User: The target is a bacterial TonB C-terminal domain-containing protein.

Target sequence: MREHFTYIRDRIMNNISYPQTARKMGWSGKVTISFVICENGDAEDIKIIQSSGFGILDRSAVETVKKVLPFPEPPLRAEIVIPVVYRLN

Starting minibinder: QSPVEDEGGPEIERLWRLIDELYREGKRKAFEAAMKALNEIMRAEIEGKETFTVEEVERYVREQQ

A model of the two together, with the target as the first chain:
């Protein structure tokens, strides 16, 4: 059953692990990342195009993308730009 | 940082729903067009630049079907 291509966003957001140090310090923000989803569902060229301002959150976002591979296979290679939000309040 | 309504608002969600529909229907050309347009909108917002509206994208993509 083919679910949804938008599932990509849910997979990333549901698998975010809020770094404990960032949580303790009250750090929050939005990391905007880009990557290419290959036809086989792998991700390539994972980049941070807008930092949250905190490297630990930025790195957590990148690692989350890697953790949830493979993605739904697109009909063509597709670049995706997606915000990952770390929010405590 | 910005309130929730700055990102992923109703307009962006409409475009994602269109992309999901195109994906499910296997419409490669329209899917590619919609993905490129969404990425342009997202990048333009980061840069504070103007770009096409979601309505314009929806119209263009429908024409690619």
């Amino acid at each position: 059953m083919r679910e949804h291509f938008t599932y990509i966003r849910d997979r990333i957001m549901n698998n975010i692990s809020y770094p404990q140090t960032a949580r303790k310090m009250g750090w929050s923000g939005k990391v905007t990342i880009s990557f290419v989803i290959c036809e086989n569902g792998d991700a390539e060229d994972i980049k941070i195009i807008q930092s949250s301002g905190f490297g630990i959150l930025d790195r957590s976002a990148v690692e989350t993308v890697k953790k949830v591979l493979p993605f739904p296979e697109p009909p063509l290679r597709a670049e995706i730009v997606i915000p990952v939000v770390y929010r405590l309040n | 940082q910005s309130p929730v309504e700055d990102e992923g608002g109703p307009e962006i969600e409409r475009l994602w729903r269109l992309i999901d529909e195109l994906y499910r229907e296997g419409k490669r050309k329209a899917f590619e067009a919609a993905m490129k347009a969404l990425n342009e909108i997202m990048r333009a917002e980061i840069e504070g630049k103007e770009t096409f509206t979601v309505e314009e994208v929806e119209r263009y993509v429908r024409e690619q079907q």

Advisor: All structures and binding effects discussed here are computed predictions, not laboratory measurements.

User: The first round changes the binder by Trp16→Pro, Arg24→Gln and Arg43→Tyr. Trp16 rests on target Phe5, Thr6, Arg9 and Ile80, Arg24 grazes target Glu3, and Arg43 forms a salt bridge with target Glu79. Does this undermine what the starting design does well?

Advisor: Yes, it undermines predicted binding, so the starting design remains the current lead. No reliable pose emerges. Proline probably disrupts the first helix, though the three effects cannot be separated.

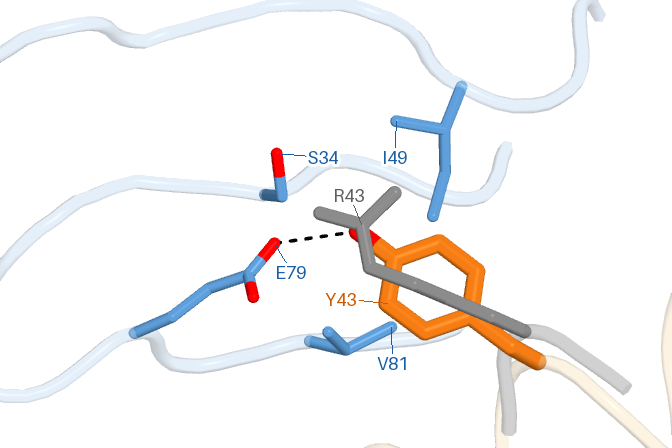
Arg43→Tyr near target Ile49, Glu79 and Val81, with the old side chain gray, the new one orange and target residues blue. Each close-up shows one of several predicted models, with close polar atoms joined by dashes; the text follows the consensus of the predictions, so the two can differ.

User: Imagine a version with Tyr23→Asn, Asn39→Lys and Met42→Ser. Tyr23 lies against target Phe5, Pro74 and Pro75, Asn39 hydrogen-bonds to the target backbone at Glu79 and Val81, and Met42 covers target Val81 and Pro83. How would affinity compare?

Advisor: Predicted affinity is lower, and the lead stays. The binder cannot be placed with confidence, plausibly because two hydrophobic contacts give way to small polar groups.

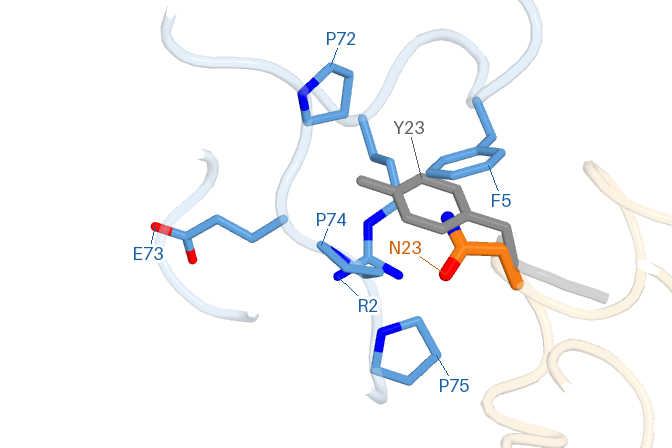
Tyr23→Asn, overlaid on the earlier pose, near target Phe5, Pro74 and Pro75.

User: Rate Glu21→Asn, at a first-helix position with no stable target contact.

Advisor: Most likely beneficial, by prediction, and it becomes the current lead. Asn21 makes no stable contact either, but the pose shifts: binder Trp16 leaves target Phe5 and gains target Ile82, while binder Tyr23 reaches target Tyr7 and Ile8. The contacts do not explain why.

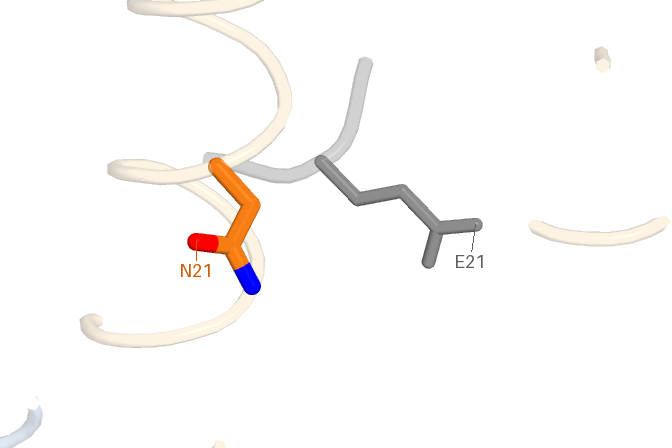
Glu21→Asn, with no target residue close enough to draw.

User: Ser2 grazes target Arg87, Asp6 pairs with target Arg9, and Arg28 contacts target Pro75 and Leu76. Do Ser2→Asp, Asp6→Phe and Arg28→Asp undermine the current lead?

Advisor: No, predicted binding keeps pace, and the lead is unchanged. Asp2 has no lasting contact, Phe6 settles against target Arg9, Met13, Ile82 and Pro83, and Asp28 pairs with target Arg2. The shifted pose loses contacts with target Tyr7 and Ile8, perhaps cancelling the gains.

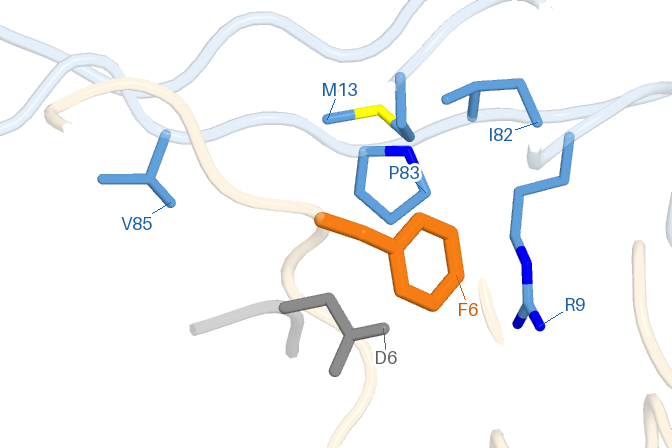
Asp6→Phe beside target Arg9, Met13, Ile82 and Pro83.

User: Imagine Ser2→Asp and Asp6→Phe with Glu7→Asp instead. Ser2 and Asp6 still meet target Arg87 and Arg9, while Glu7 has no regular partner. How would affinity compare?

Advisor: It is predicted to fall, so the lead stands. Phe6 finds much the same patch, and Asp7 gains a salt bridge to target Lys30 and a backbone hydrogen bond to target Pro83. Contacts with target Tyr7 and Ile8 vanish again, but that does not clearly explain the decline.

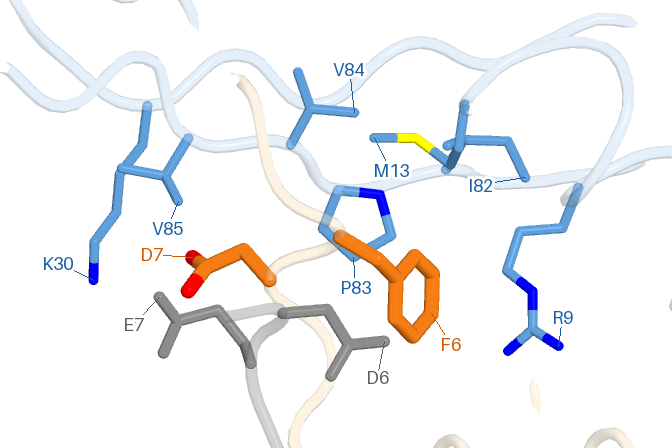
Glu7→Asp and Asp6→Phe near target Arg9, Met13, Lys30 and Pro83.

User: Rate Pro3→Tyr. The proline only brushes target Arg87.

Advisor: Most likely harmful to predicted binding, and it is dropped. Tyr3 makes a backbone hydrogen bond with target Arg87 and touches target Asn89, but binder Trp16 loses target Ile82. Proline's rigidity may help organize this loop.

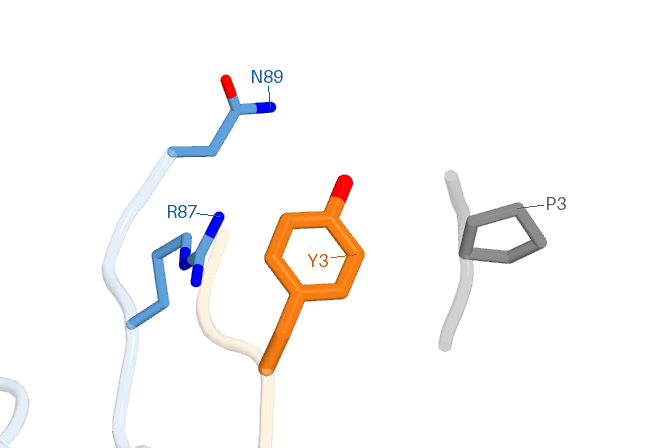
Pro3→Tyr near target Arg87 and Asn89, with the old binder overlaid on the new pose.

User: Glu13 pairs with target Arg9, Trp16 contacts target Ile8, Arg9 and Ile82, and Tyr23 nestles among target Tyr7, Ile8, Ile37 and Pro72 through Pro75. Do Glu13→Trp, Trp16→Asp and Tyr23→Met undermine the lead?

Advisor: Yes, predicted binding falls sharply, and none is kept. In a shifted pose, Trp13 only skims target Arg9, Asp16 takes over the salt bridge, and Met23 touches target Phe5, Pro74 and Pro75. The replacements at 16 and 23 probably cannot match the broad packing of aromatic rings.

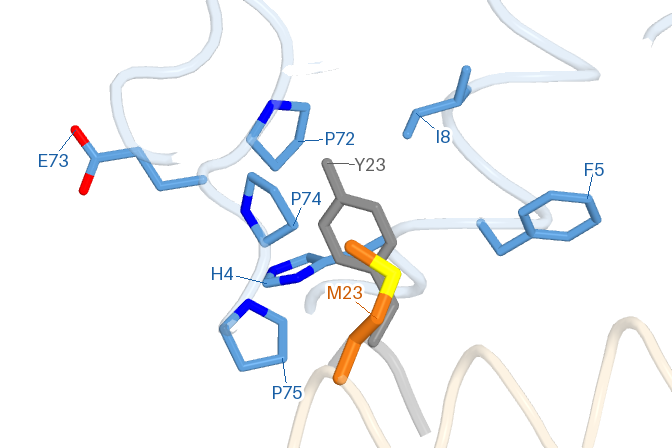
Tyr23→Met among target Phe5, Ile8, Pro74 and Pro75.

User: Imagine Asp6→Asn, Arg28→Ser and Glu32→Arg. Asp6 pairs with target Arg9, Arg28 hydrogen-bonds to the target backbone at Pro75, and both Arg28 and Glu32 lean on target Leu76. How would affinity compare?

Advisor: Modelled affinity is lower, so the lead holds. The pose moves, Asn6 loses the salt bridge, and Ser28 and Arg32 scarcely reach target Leu76. Loosening both areas together is a plausible cause.

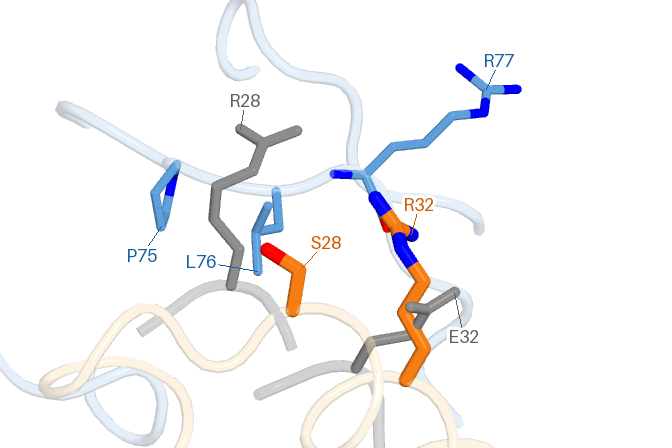
Arg28→Ser and Glu32→Arg beside target Pro75, Leu76 and Arg77.

User: Rate Asp6→Leu, Arg28→Val and Asn39→Arg. Asp6 and Arg28 hold target Arg9 and Pro75, and Asn39 bonds to the target backbone at Glu79 and Val81.

Advisor: Very harmful, the predictions suggest, and the set is discarded. There is no dependable pose to inspect. A long arginine may fit poorly where asparagine's short amide meets the target strand.

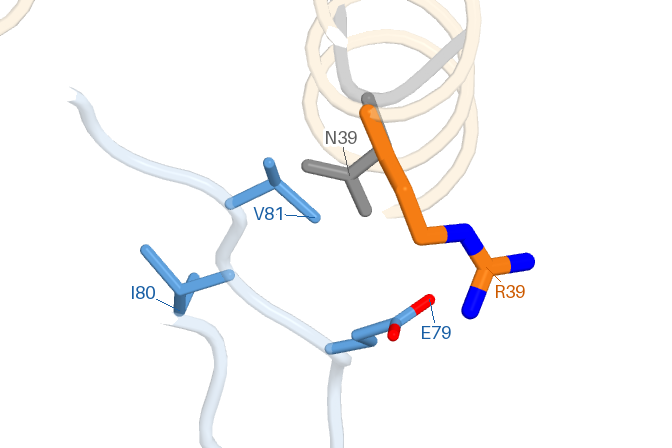
Asn39→Arg, overlaid on the earlier pose, near target Glu79, Ile80 and Val81.

User: Do Ser2→Asp, Glu7→Asp and Arg28→Asp undermine the lead? Ser2 brushes target Arg87, Glu7 has no firm partner, and Arg28 sits on target Pro75 and Leu76.

Advisor: No, they are predicted to build on it, and this becomes the current lead. Asp28 forms a salt bridge with target Arg2 and still touches target Leu76. Asp2 grazes target Ile16 and Ser17, while Asp7 stays unengaged. As the pose shifts, binder Pro3 gains target Ser17, and binder Glu5 gains target Arg9 and Met13. The new charge pairs may help, but no substitution earns sole credit.

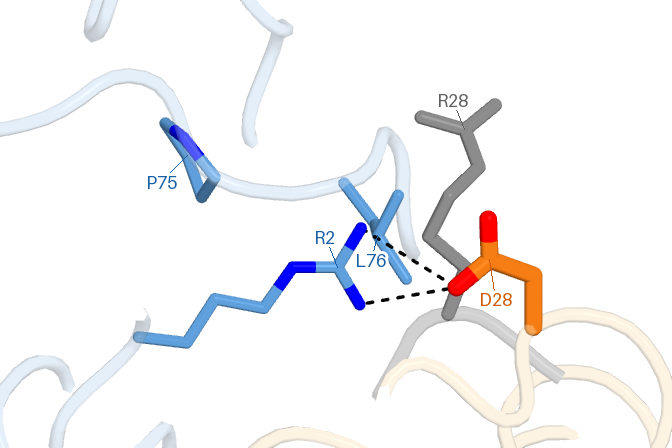
Arg28→Asp near target Arg2, Pro75 and Leu76.

User: Imagine Pro3→Tyr, Glu5→Arg and Lys36→Glu. Pro3 now lies against target Ile16, Ser17, Tyr18 and Tyr86, Glu5 pairs with target Arg9, and Lys36 has no consistent contact. How would affinity compare?

Advisor: Lower affinity is expected, leaving the lead in place. Tyr3 and Arg5 make backbone hydrogen bonds with target Arg87 and Val85 respectively, and Glu36 stays free. However, Arg5 sits near the positive charge of target Arg87, and binder Asp6 loses its salt bridge to target Lys30. Poorer charge pairing may contribute.

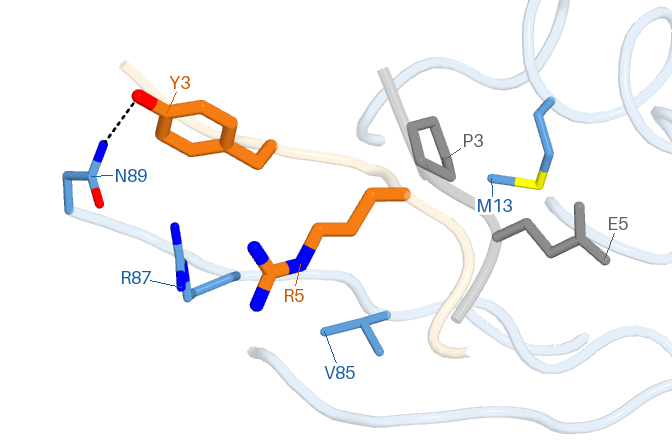
Pro3→Tyr and Glu5→Arg near target Val85 and Arg87, with the old binder overlaid on the new pose.

User: Rate Met42→Ile. This second-helix methionine covers target Val81 and Pro83.

Advisor: Most likely neutral for predicted binding, so Met42 stays. Ile42 keeps target Val81 but misses target Pro83, suggesting that a shorter hydrophobic side chain suffices.

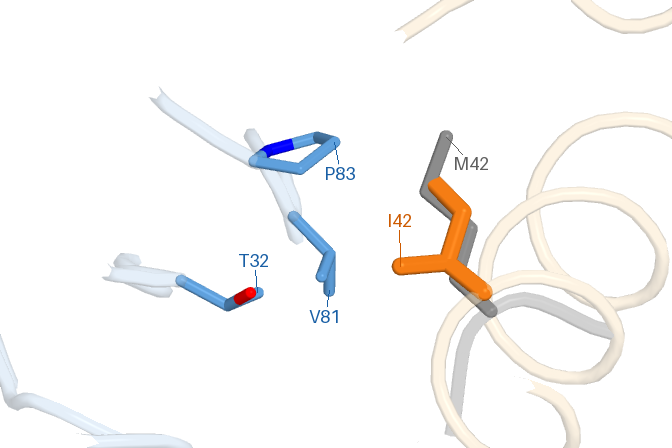
Met42→Ile beside target Thr32, Val81 and Pro83.

User: Glu5 contacts target Arg9, Met13 and Ile82, Arg24 hydrogen-bonds to target His4, and Ile46 rests on target Thr32, Ile49 and Gln50. Do Glu5→Ala, Arg24→Asn and Ile46→Lys undermine the lead?

Advisor: Yes, severely in the predictions, and the lead is retained. No convincing pose is found. Alanine cannot form a salt bridge, and lysine brings charge to a packing site, so either could contribute.

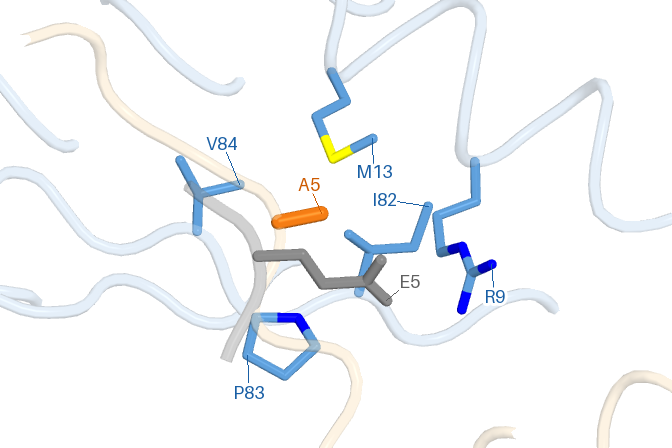
Glu5→Ala near target Arg9, Met13 and Ile82.

User: Imagine Glu13→Ser, Asp28→His and Asn39→Ile. Glu13 and Asp28 pair with target Arg9 and Arg2, and Asn39 bonds to the target backbone at Glu79. How would affinity compare?

Advisor: Computed affinity is far lower, and nothing carries forward. The binder's placement is uncertain, but removing two acidic partners and a hydrogen-bonding amide probably strips away too many polar anchors.

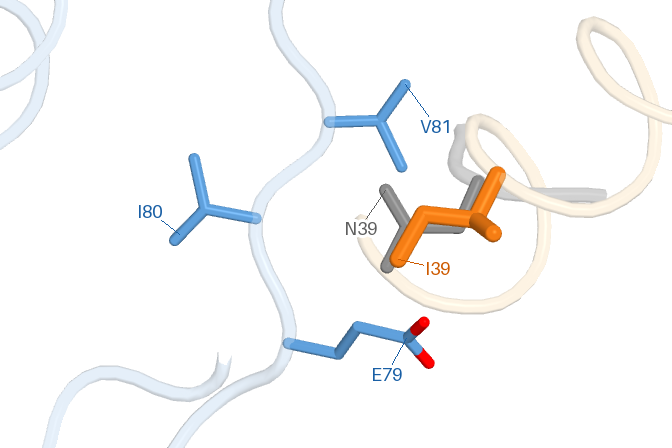
Asn39→Ile beside target Glu79, Ile80 and Val81.

User: Rate Asp6→Glu, Phe31→Ser and Arg43→Leu. Asp6 engages target Lys30, Pro83 and Val85, Phe31 covers target Phe5, Leu76 and Ala78, and Arg43 meets target Ile49 and Glu79.

Advisor: Probably harmful, according to the predictions, so the lead stays. Glu6 hardly reaches target Pro83, Ser31 only grazes target Phe5, and Leu43 keeps just target Ile49. The lost aromatic packing and salt bridges likely share the blame.

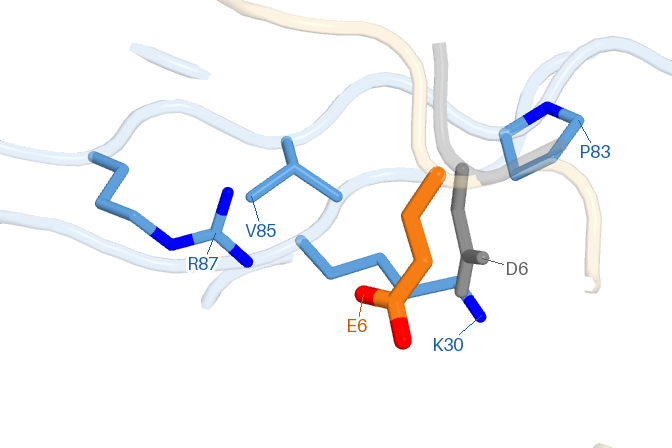
Asp6→Glu near target Lys30, Pro83 and Val85.

User: Do Pro3→Ala, Arg24→His and Asp28→Pro undermine the lead? Pro3 rests on the target loop around Tyr18, Arg24 bonds to target His4, and Asp28 pairs with target Arg2.

Advisor: Yes, predicted binding is much weaker, and they are set aside. No trustworthy pose results. Proline at 28 removes the acidic partner and may distort the second helix, though the other changes could matter too.

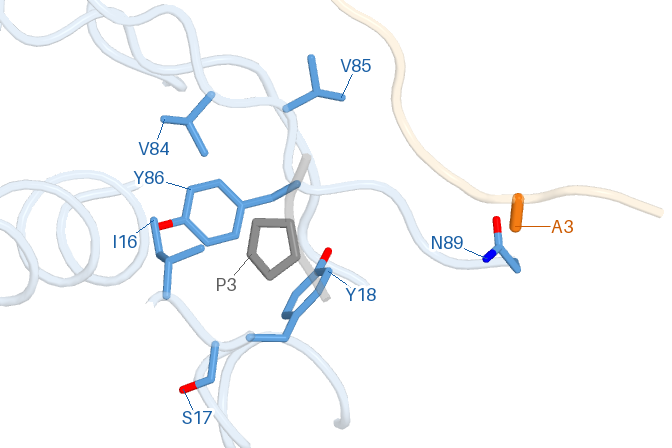
Pro3→Ala, overlaid on the earlier pose, near target Ile16, Ser17, Tyr18 and Tyr86.

User: Imagine Glu5→Arg, Asp6→Phe and Glu32→Leu. Glu5 and Asp6 form salt bridges with target Arg9 and Lys30, while Glu32 now lacks a stable contact. How would affinity compare?

Advisor: Predicted affinity is higher, making this the current lead. Arg5 makes a backbone hydrogen bond with target Val85, despite the like charge of target Arg87 nearby. Phe6 covers target Arg9, Met13, Ile82 and Pro83, and Leu32 meets target Leu76. Added hydrophobic packing is a likely reason, but Arg5 and Phe6 also appear in variants that fare worse, so context seems to matter.

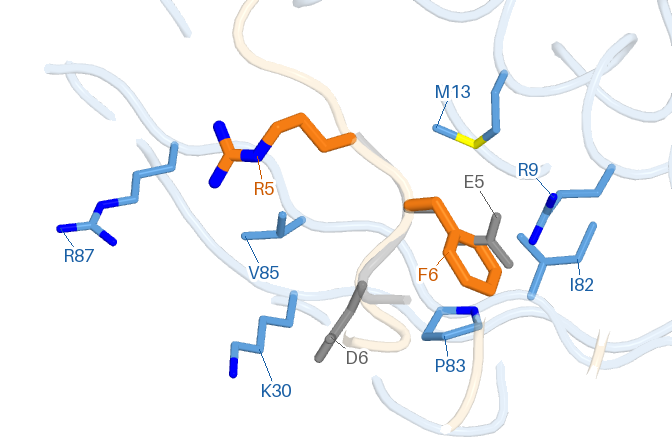
Asp6→Phe and Glu5→Arg near target Arg9, Met13, Ile82, Pro83, Val85 and Arg87.

User: Rate Asp2→Arg, Pro3→Phe and Phe6→Pro. Asp2 has no lasting partner, Pro3 contacts target Tyr18 and Arg87, and Phe6 fills the patch around target Met13 and Ile82.

Advisor: Strongly harmful, by prediction, so the lead stands. Binder Arg2 skims target Asn89, Phe3 finds no steady hold, and Pro6 keeps only target Met13 and Pro83. Binder Arg5 loses its backbone bond to target Val85, which suggests that proline disturbs the strand pairing.

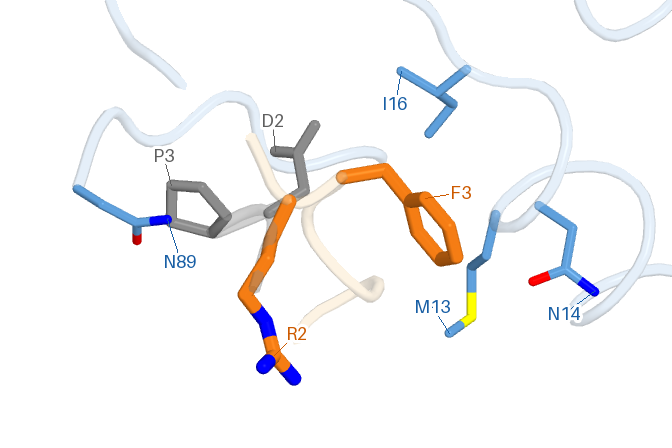
Pro3→Phe and Asp2→Arg near target Met13, Asn14, Ile16 and Asn89, with the old binder overlaid on the new pose.

User: Which design is best overall?

Advisor: It is the one carrying Ser2→Asp, Glu5→Arg, Asp6→Phe, Glu7→Asp, Glu21→Asn, Arg28→Asp and Glu32→Leu. It is predicted to bind far better than the start, with a confidently modelled interface.

Final sequence: QDPVRFDGGPEIERLWRLIDNLYREGKDKAFLAAMKALNEIMRAEIEGKETFTVEEVERYVREQQ

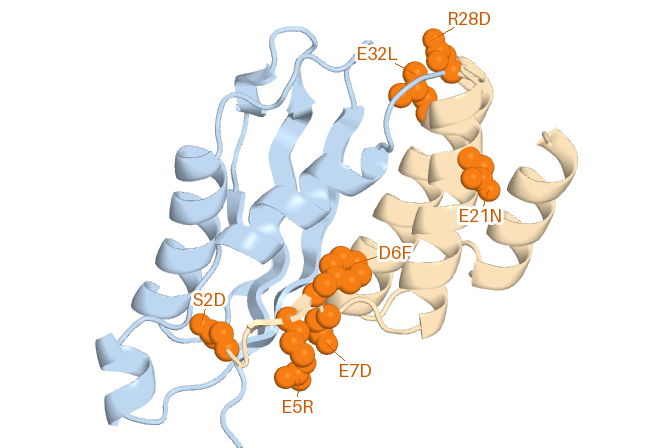
The final complex, with the target pale blue, the binder pale orange and side chains that differ from the start as orange spheres.

User: What does this target want from a binder?

Advisor: The predictions favor an extended segment whose backbone, at binder positions 3, 5 and 7, pairs with target Arg87, Val85 and Pro83. Proline is preferred at 3, and in the best combination binder Val4 and Phe6 supply hydrophobic packing.

On the binder's helices, they favor aromatic Trp16, Tyr23 and Phe31 against the target's Phe5 to Arg9 stretch and its Pro75 and Leu76 loop. Binder Leu32, Met42 and Ile46 extend that surface, with isoleucine tolerated at 42, and Asn39 offers a short amide to the target backbone. Acidic binder residues at 7, 13 and 28 meet target Lys30, Arg9 and Arg2, while binder Arg43 meets target Glu79.

The predictions disfavor new prolines in the strand or helices, small polar replacements for the aromatics, and replacing Asn39. Most of that evidence comes from grouped substitutions, so each preference is an inference that may depend on the neighbors and the pose.